Mutations in a minibinder designed against an MTH865 family protein

The target was an MTH865 family protein from Haloarchaeobius.

Target sequence: MDDDAVERELRAQLTAALESAEYPVADPFDLVPAIPGGPQTRFEVGEERYSAMELAVRLADYQSFPYESVDEVVDDVIAAMREEGLL

Starting binder sequence: SDAEENRAAMEEIIREVHELLERVQKRPDSYINRKFINFAKMMIAKAESIVDSATRYDVEVMLDFYERLKELADAN

Here is the predicted structure of the unmutated complex.
Amino acid sequence: MDDDAVERELRAQLTAALESAEYPVADPFDLVPAIPGGPQTRFEVGEERYSAMELAVRLADYQSFPYESVDEVVDDVIAAMREEGLL
Amino acid sequence: SDAEENRAAMEEIIREVHELLERVQKRPDSYINRKFINFAKMMIAKAESIVDSATRYDVEVMLDFYERLKELADAN
């Protein structure tokens, strides 16, 4: 699976997981519980799998709360994952 | 009262996260340990900011985060 397909599939997973949050969201403790399964939810990234909790810890330094929309969150998560080499 | 129970539960969570933080701070400095430490501090700050008005939902959320954070600490 090429890198564009991996990112596209991850974007779909993140959007589905985070669209139920009540925007604007002020911090991870308002965002992550909105995910079905909460911090234990796993996201597939190619052959790798990361929990929402692992990502919250690894990406915390890149966050830009408050977020006004799901698209804003997902864009930042994708960008942060690229910076961390997880994509 | 429910409010007193929620406050006491939140204070216990804060104490437990401090213990996790102290354990990881004694480990060799590494990129992932710094990320953990930064997150734990953010979690303590959040819990402290809501402790006086914590709802049952707040306690359940913070407990879930604590248990997942503990799993990460124990895995490394």

All structures were modeled rather than measured, so every effect on binding is a prediction.

1. With V24A+F65T+N76Q, the binder was predicted to bind less tightly than the starting baseline. F65, on binder helix 3, had rested against target F29, V32, P33 and M53, whereas the small, polar threonine reached only M53. Binder K35 also lost its hydrogen bond to the target R58 backbone. Positions 24 and 76 made no lasting contact, making F65T the likeliest cause.

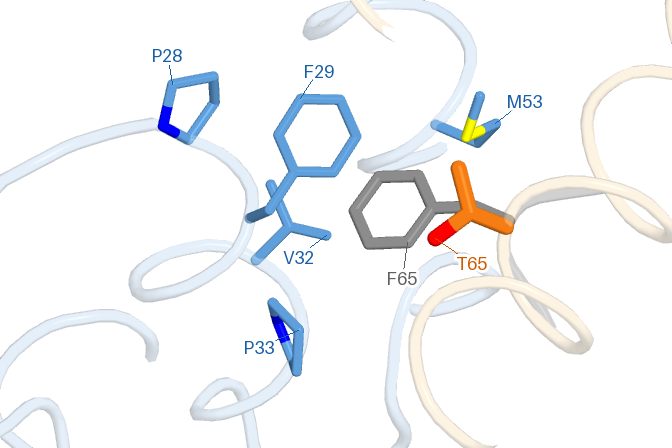
F65T beside target P28, F29, V32, P33 and M53, with the old side chain gray, the new one orange and target residues blue. Each close-up shows one of several predicted models, with close polar atoms joined by dashes; only those that persist from model to model count as bonds in the text.

2. The predicted result for F65T alone was a setback. Threonine again retained only target M53, and binder K35 stopped packing against target R58. This mutation was thus sufficient for a loss, probably because it left a hydrophobic patch uncovered.

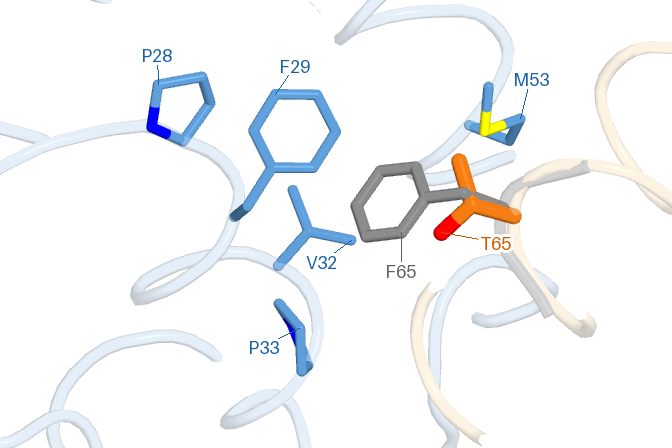
F65T with target P28, F29, V32, P33 and M53.

3. Variant F39W+F65I+L72R behaved in the model as a severely compromised binder. In the baseline, F39 on binder helix 2 lay against target F29, M53, A56 and V57, and L72 on helix 3 against target E54 and V57. The variant could not be placed reliably on the target, so its contacts offered no explanation, although it had altered much of the hydrophobic binding face at once.

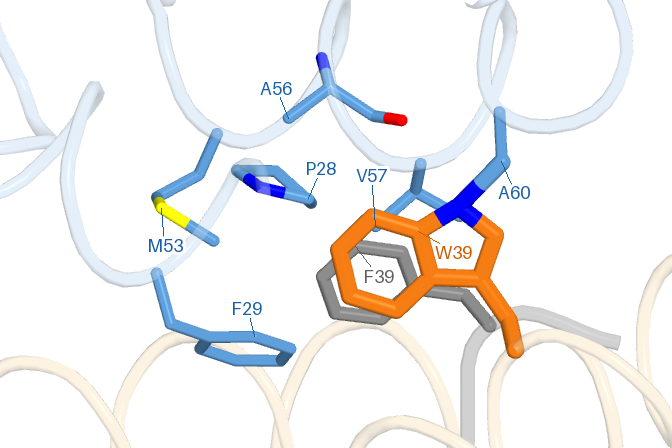
F39W with target P28, F29, M53, A56, V57 and A60.

4. With F36I+K46E, predicted binding was much weaker. K46, on binder helix 2, had packed against target D27 and F29 and formed a salt bridge with D27. The binder now adopted a different pose, with E46 against target P39, and position 36 lost its marginal contact with target V57. Repulsion between glutamate and D27 was a plausible cause, though neither mutation was tested alone.

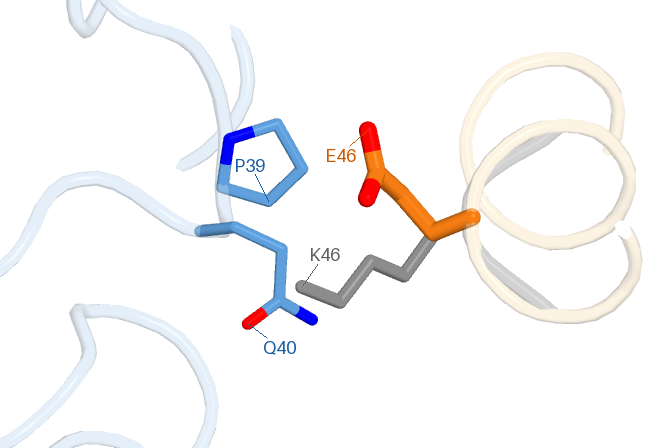
K46E near target P39 and Q40, with the old binder superimposed on the new pose.

5. The predicted result for I32F+A40I was an improvement. On binder helix 2, I32 had only grazed target R58, whereas phenylalanine packed against both V57 and R58, and binder F36 settled onto V57. Position 40 made no lasting contact in either form. Better coverage of this target helix may have explained the gain, but an indirect contribution from I40 could not be excluded. This variant became the baseline.

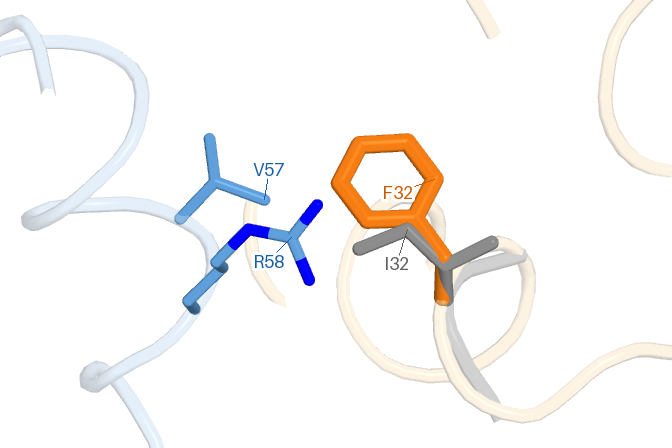
I32F with target V57 and R58.

6. Variant E22A behaved in the model much like the baseline and was not retained. Neither residue at this helix 1 position had a stable contact with the target, consistent with the charge being dispensable.

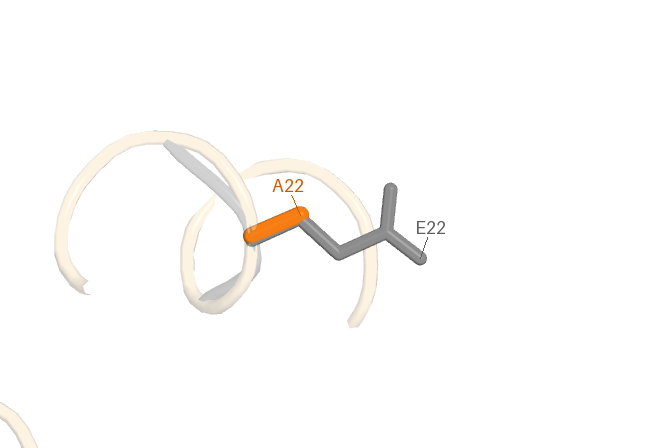
E22A, with no target residue close enough to be drawn.

7. With F32E+F39W+F65W, the binder was predicted to bind far less tightly. Glutamate gave up the packing of F32 on target V57 and R58. W39 kept its predecessor's contacts and added target P28, while W65 shifted from target F29 and P33 toward G38 and P39. Binder M62 also left target F29, although binder N38 gained a hydrogen bond to target D61. Larger rings evidently did not guarantee a better fit, but their effect was inseparable from that of the new charge.

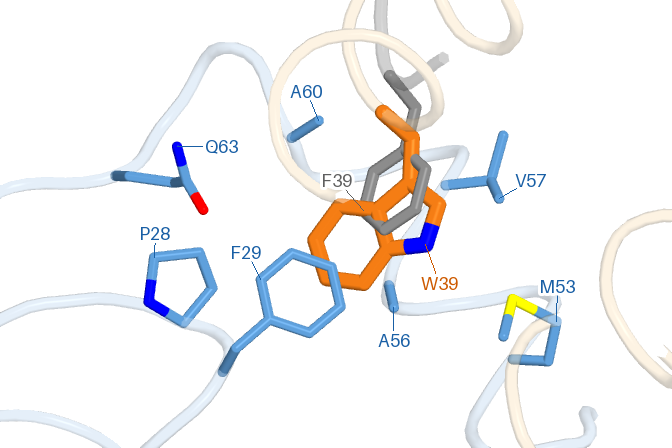
F39W with target P28, F29, M53, A56, V57, A60 and Q63.

8. The predicted result for K35R+F39I+F65L was a major setback. Arginine, on binder helix 2, preserved the salt bridges to target D61 and E84. However, I39 lost target F29 and M53 while gaining A60, and L65 exchanged target V32 for P39. Packing by binder Y31, F32 and M62 also diminished. Since the charge pairing survived, replacing the aromatic rings seemed the likelier problem.

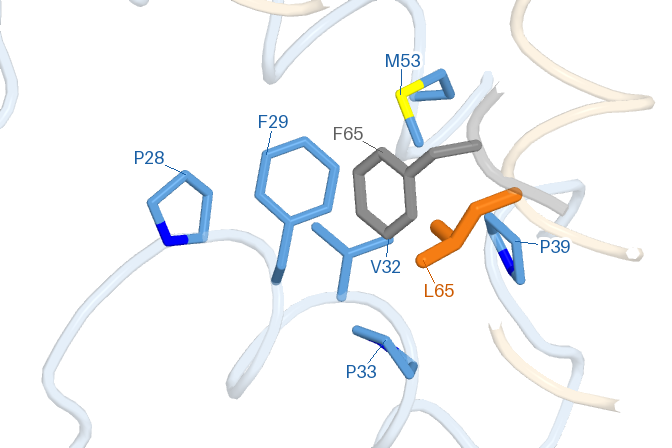
F65L with target P28, F29, V32, P33, P39 and M53.

9. Variant M43T was modeled as roughly equivalent to the baseline, which was kept. Threonine still touched target F29 from helix 2, although binder F39 lost target M53 and binder M42 lost F29. A long side chain therefore seemed unnecessary at position 43.

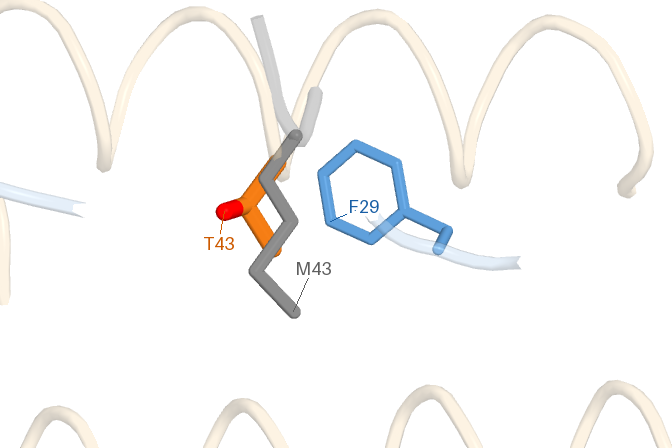
M43T with target F29.

10. With Y31W+F65P+R68L, predicted binding fell sharply. Y31, on binder helix 2, had packed against and hydrogen-bonded to target E84, but tryptophan made no lasting contact. P65 reached only target M53 and, lacking a backbone NH, may have distorted helix 3. L68 kept the contacts of arginine with target P39, Q40 and M53, so suspicion fell mainly on the other two mutations.

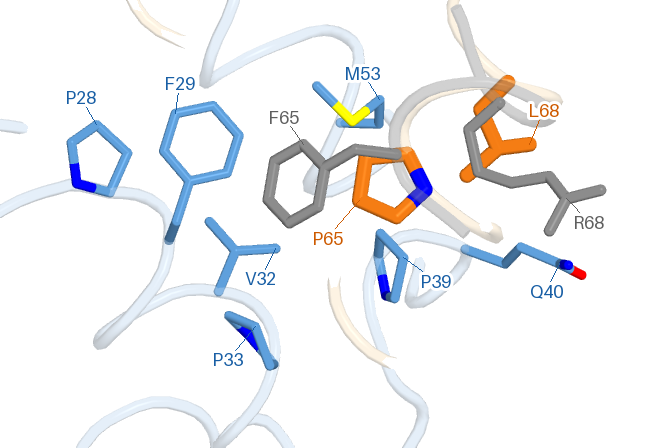
R68L and F65P with target P28, F29, V32, P33, P39, Q40 and M53.

11. The predicted result for F32Y+M42Q+M62Y was a setback. Y32 kept target R58 but lost V57, Q42 on helix 2 kept target F29 but lost P28, and Y62 on helix 3 only brushed F29, against which methionine had packed. Each mutation added a polar group near hydrophobic surface, a possible shared explanation.

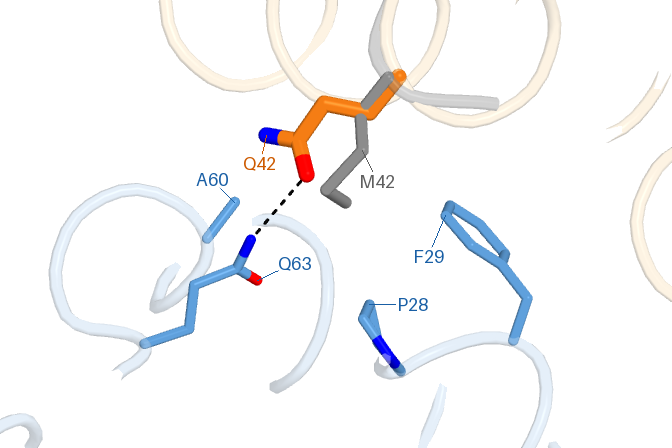
M42Q with target P28, F29, A60 and Q63.

12. Variant M43W+F65L behaved in the model as a compromised binder. W43 reached only target F29, as methionine had. L65 kept F29 and gained target P39 but lost V32, P33 and M53, while binder D64 lost P39. Leucine apparently could not span the patch as phenylalanine did, though the bulky tryptophan may also have contributed.

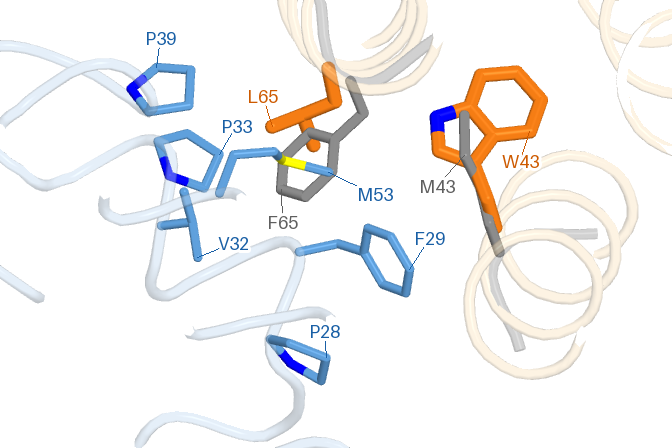
F65L and M43W with target P28, F29, V32, P33, P39 and M53.

13. With R68A, the binder was predicted to bind more tightly. Alanine, on helix 3, still touched target P39, Q40 and M53, and binder L72 gained contact with M53. Removing a long, charged side chain may have eased crowding or avoided partial burial of its charge. The mutation was carried into the baseline.

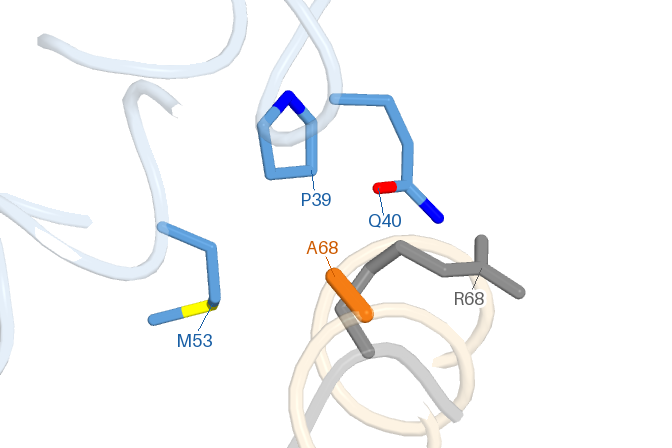
R68A with target P39, Q40 and M53.

14. The predicted result for K35F+M42L was a major setback. Phenylalanine packed against target V57 and R58 but could form neither the salt bridges of lysine with target D61 and E84 nor its hydrogen bond to the R58 backbone. L42 preserved the contacts with target P28 and F29, pointing to the lost positive charge as the probable cause.

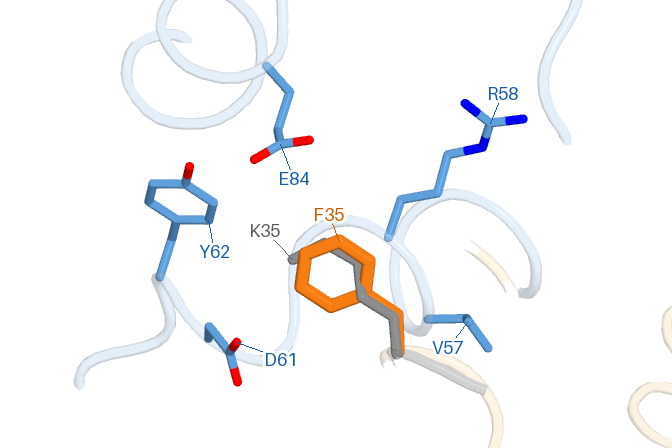
K35F with target V57, R58, D61, Y62 and E84.

15. Variant F36L+M43T+D64M behaved in the model as an improved binder and became the baseline. L36 and T43 maintained contact with target V57 and F29, respectively. On helix 3, M64 extended the contact of aspartate with target P39 to include P33, and binder F39 gained target P28 and A60. Methionine plausibly suited these nonpolar proline rings better than a carboxylate did. M43T had earlier been neutral, but D64M and F36L were never separated.

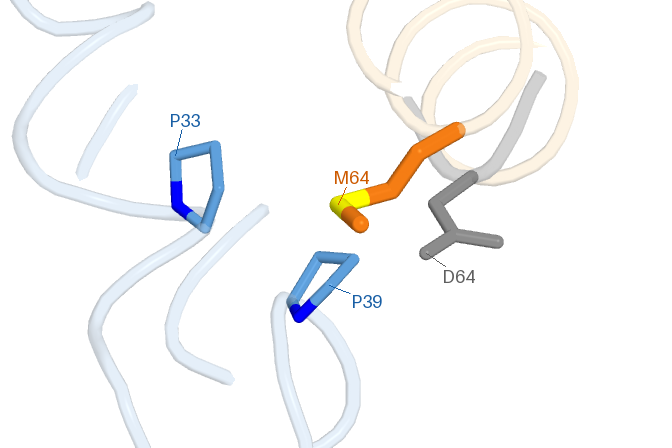
D64M with target P33 and P39.

16. With F65V+L72N, the binder was predicted to bind less tightly. V65 lost target V32 and P33, and the polar N72 kept target E54 but lost M53 and V57. Binder F39 also withdrew from target P28 and F29. Both mutations reduced hydrophobic coverage, and either could have accounted for the decline.

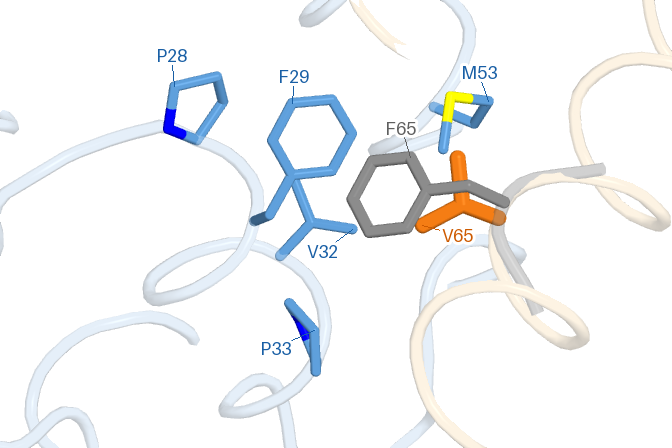
F65V with target P28, F29, V32, P33 and M53.

17. The predicted result for L36M was a neutral change, and leucine was kept. Methionine likewise packed against target V57, which binder K35 now also touched. The position appeared to accept either hydrophobic shape.

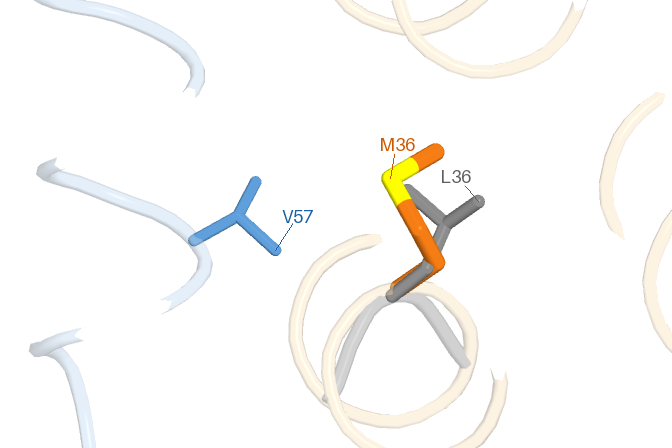
L36M with target V57.

18. Variant T43F+L69I+L72I was modeled as a weaker binder. F43 still touched target F29, but on helix 3, I69 scarcely reached target M53, where leucine had packed, and I72 lost target V57. Binder F39 lost target P28, F29 and A60. Branching close to the backbone may have limited the reach of the isoleucines, or the added ring may have displaced F39.

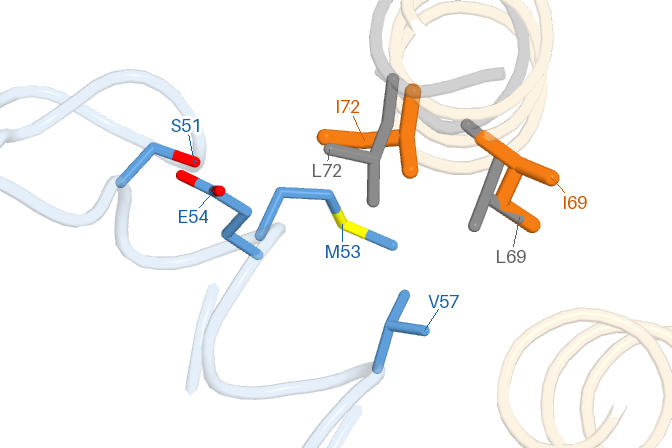
L72I and L69I with target S51, M53, E54 and V57.

19. With F32L, the binder was predicted to bind about as tightly as the baseline, which was retained. Leucine kept target R58 but lost V57. Binder K35 gained V57 while losing its hydrogen bond to the R58 backbone and its salt bridge to target E84. Neither an aromatic ring at position 32 nor every polar contact of K35 therefore seemed essential.

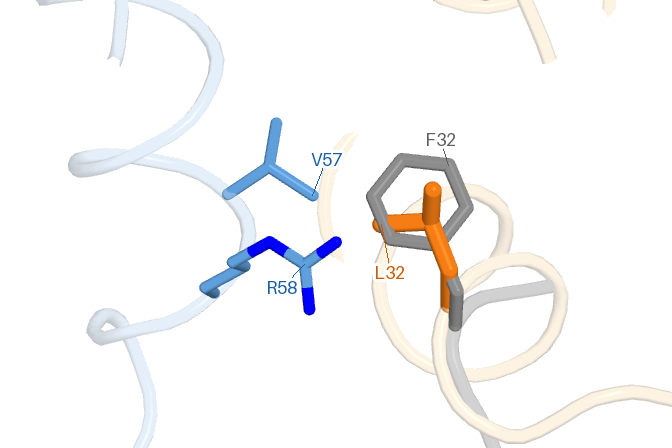
F32L with target V57 and R58.

The best design was variant 15, carrying I32F+F36L+A40I+M43T+D64M+R68A. It had a confidently modeled interface and was predicted to bind far more tightly than the starting binder.

Final binder sequence: SDAEENRAAMEEIIREVHELLERVQKRPDSYFNRKLINFIKMTIAKAESIVDSATRYDVEVMLMFYEALKELADAN

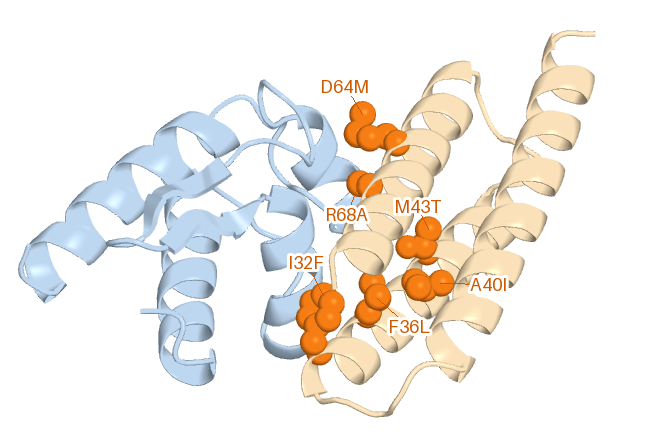
The final complex, with the target pale blue, the binder pale orange and side chains that differ from the start shown as orange spheres.

Overall, the predictions favored a hydrophobic face on binder helices 2 and 3, centered on F39 and F65, covering target F29, V32, P33, M53 and V57. Every variant replacing either phenylalanine fared worse, although only F65T was tested alone. Around this center, they favored leucines at binder positions 69 and 72, methionines at 42, 62 and 64, phenylalanine or leucine at 32, leucine or methionine at 36, and a small residue at 68, with threonine sufficient at 43. At the edges, they favored binder K35 facing target D61 and E84, K46 facing target D27, and Y31 hydrogen-bonded to E84; in the final model, binder E71 also hydrogen-bonded to target Q40. Much of this evidence came from combined mutations, but it argued against shrinking or enlarging the central rings, placing polar groups on the central hydrophobic patch, adding bulk at 43, and removing or reversing the flanking positive charges.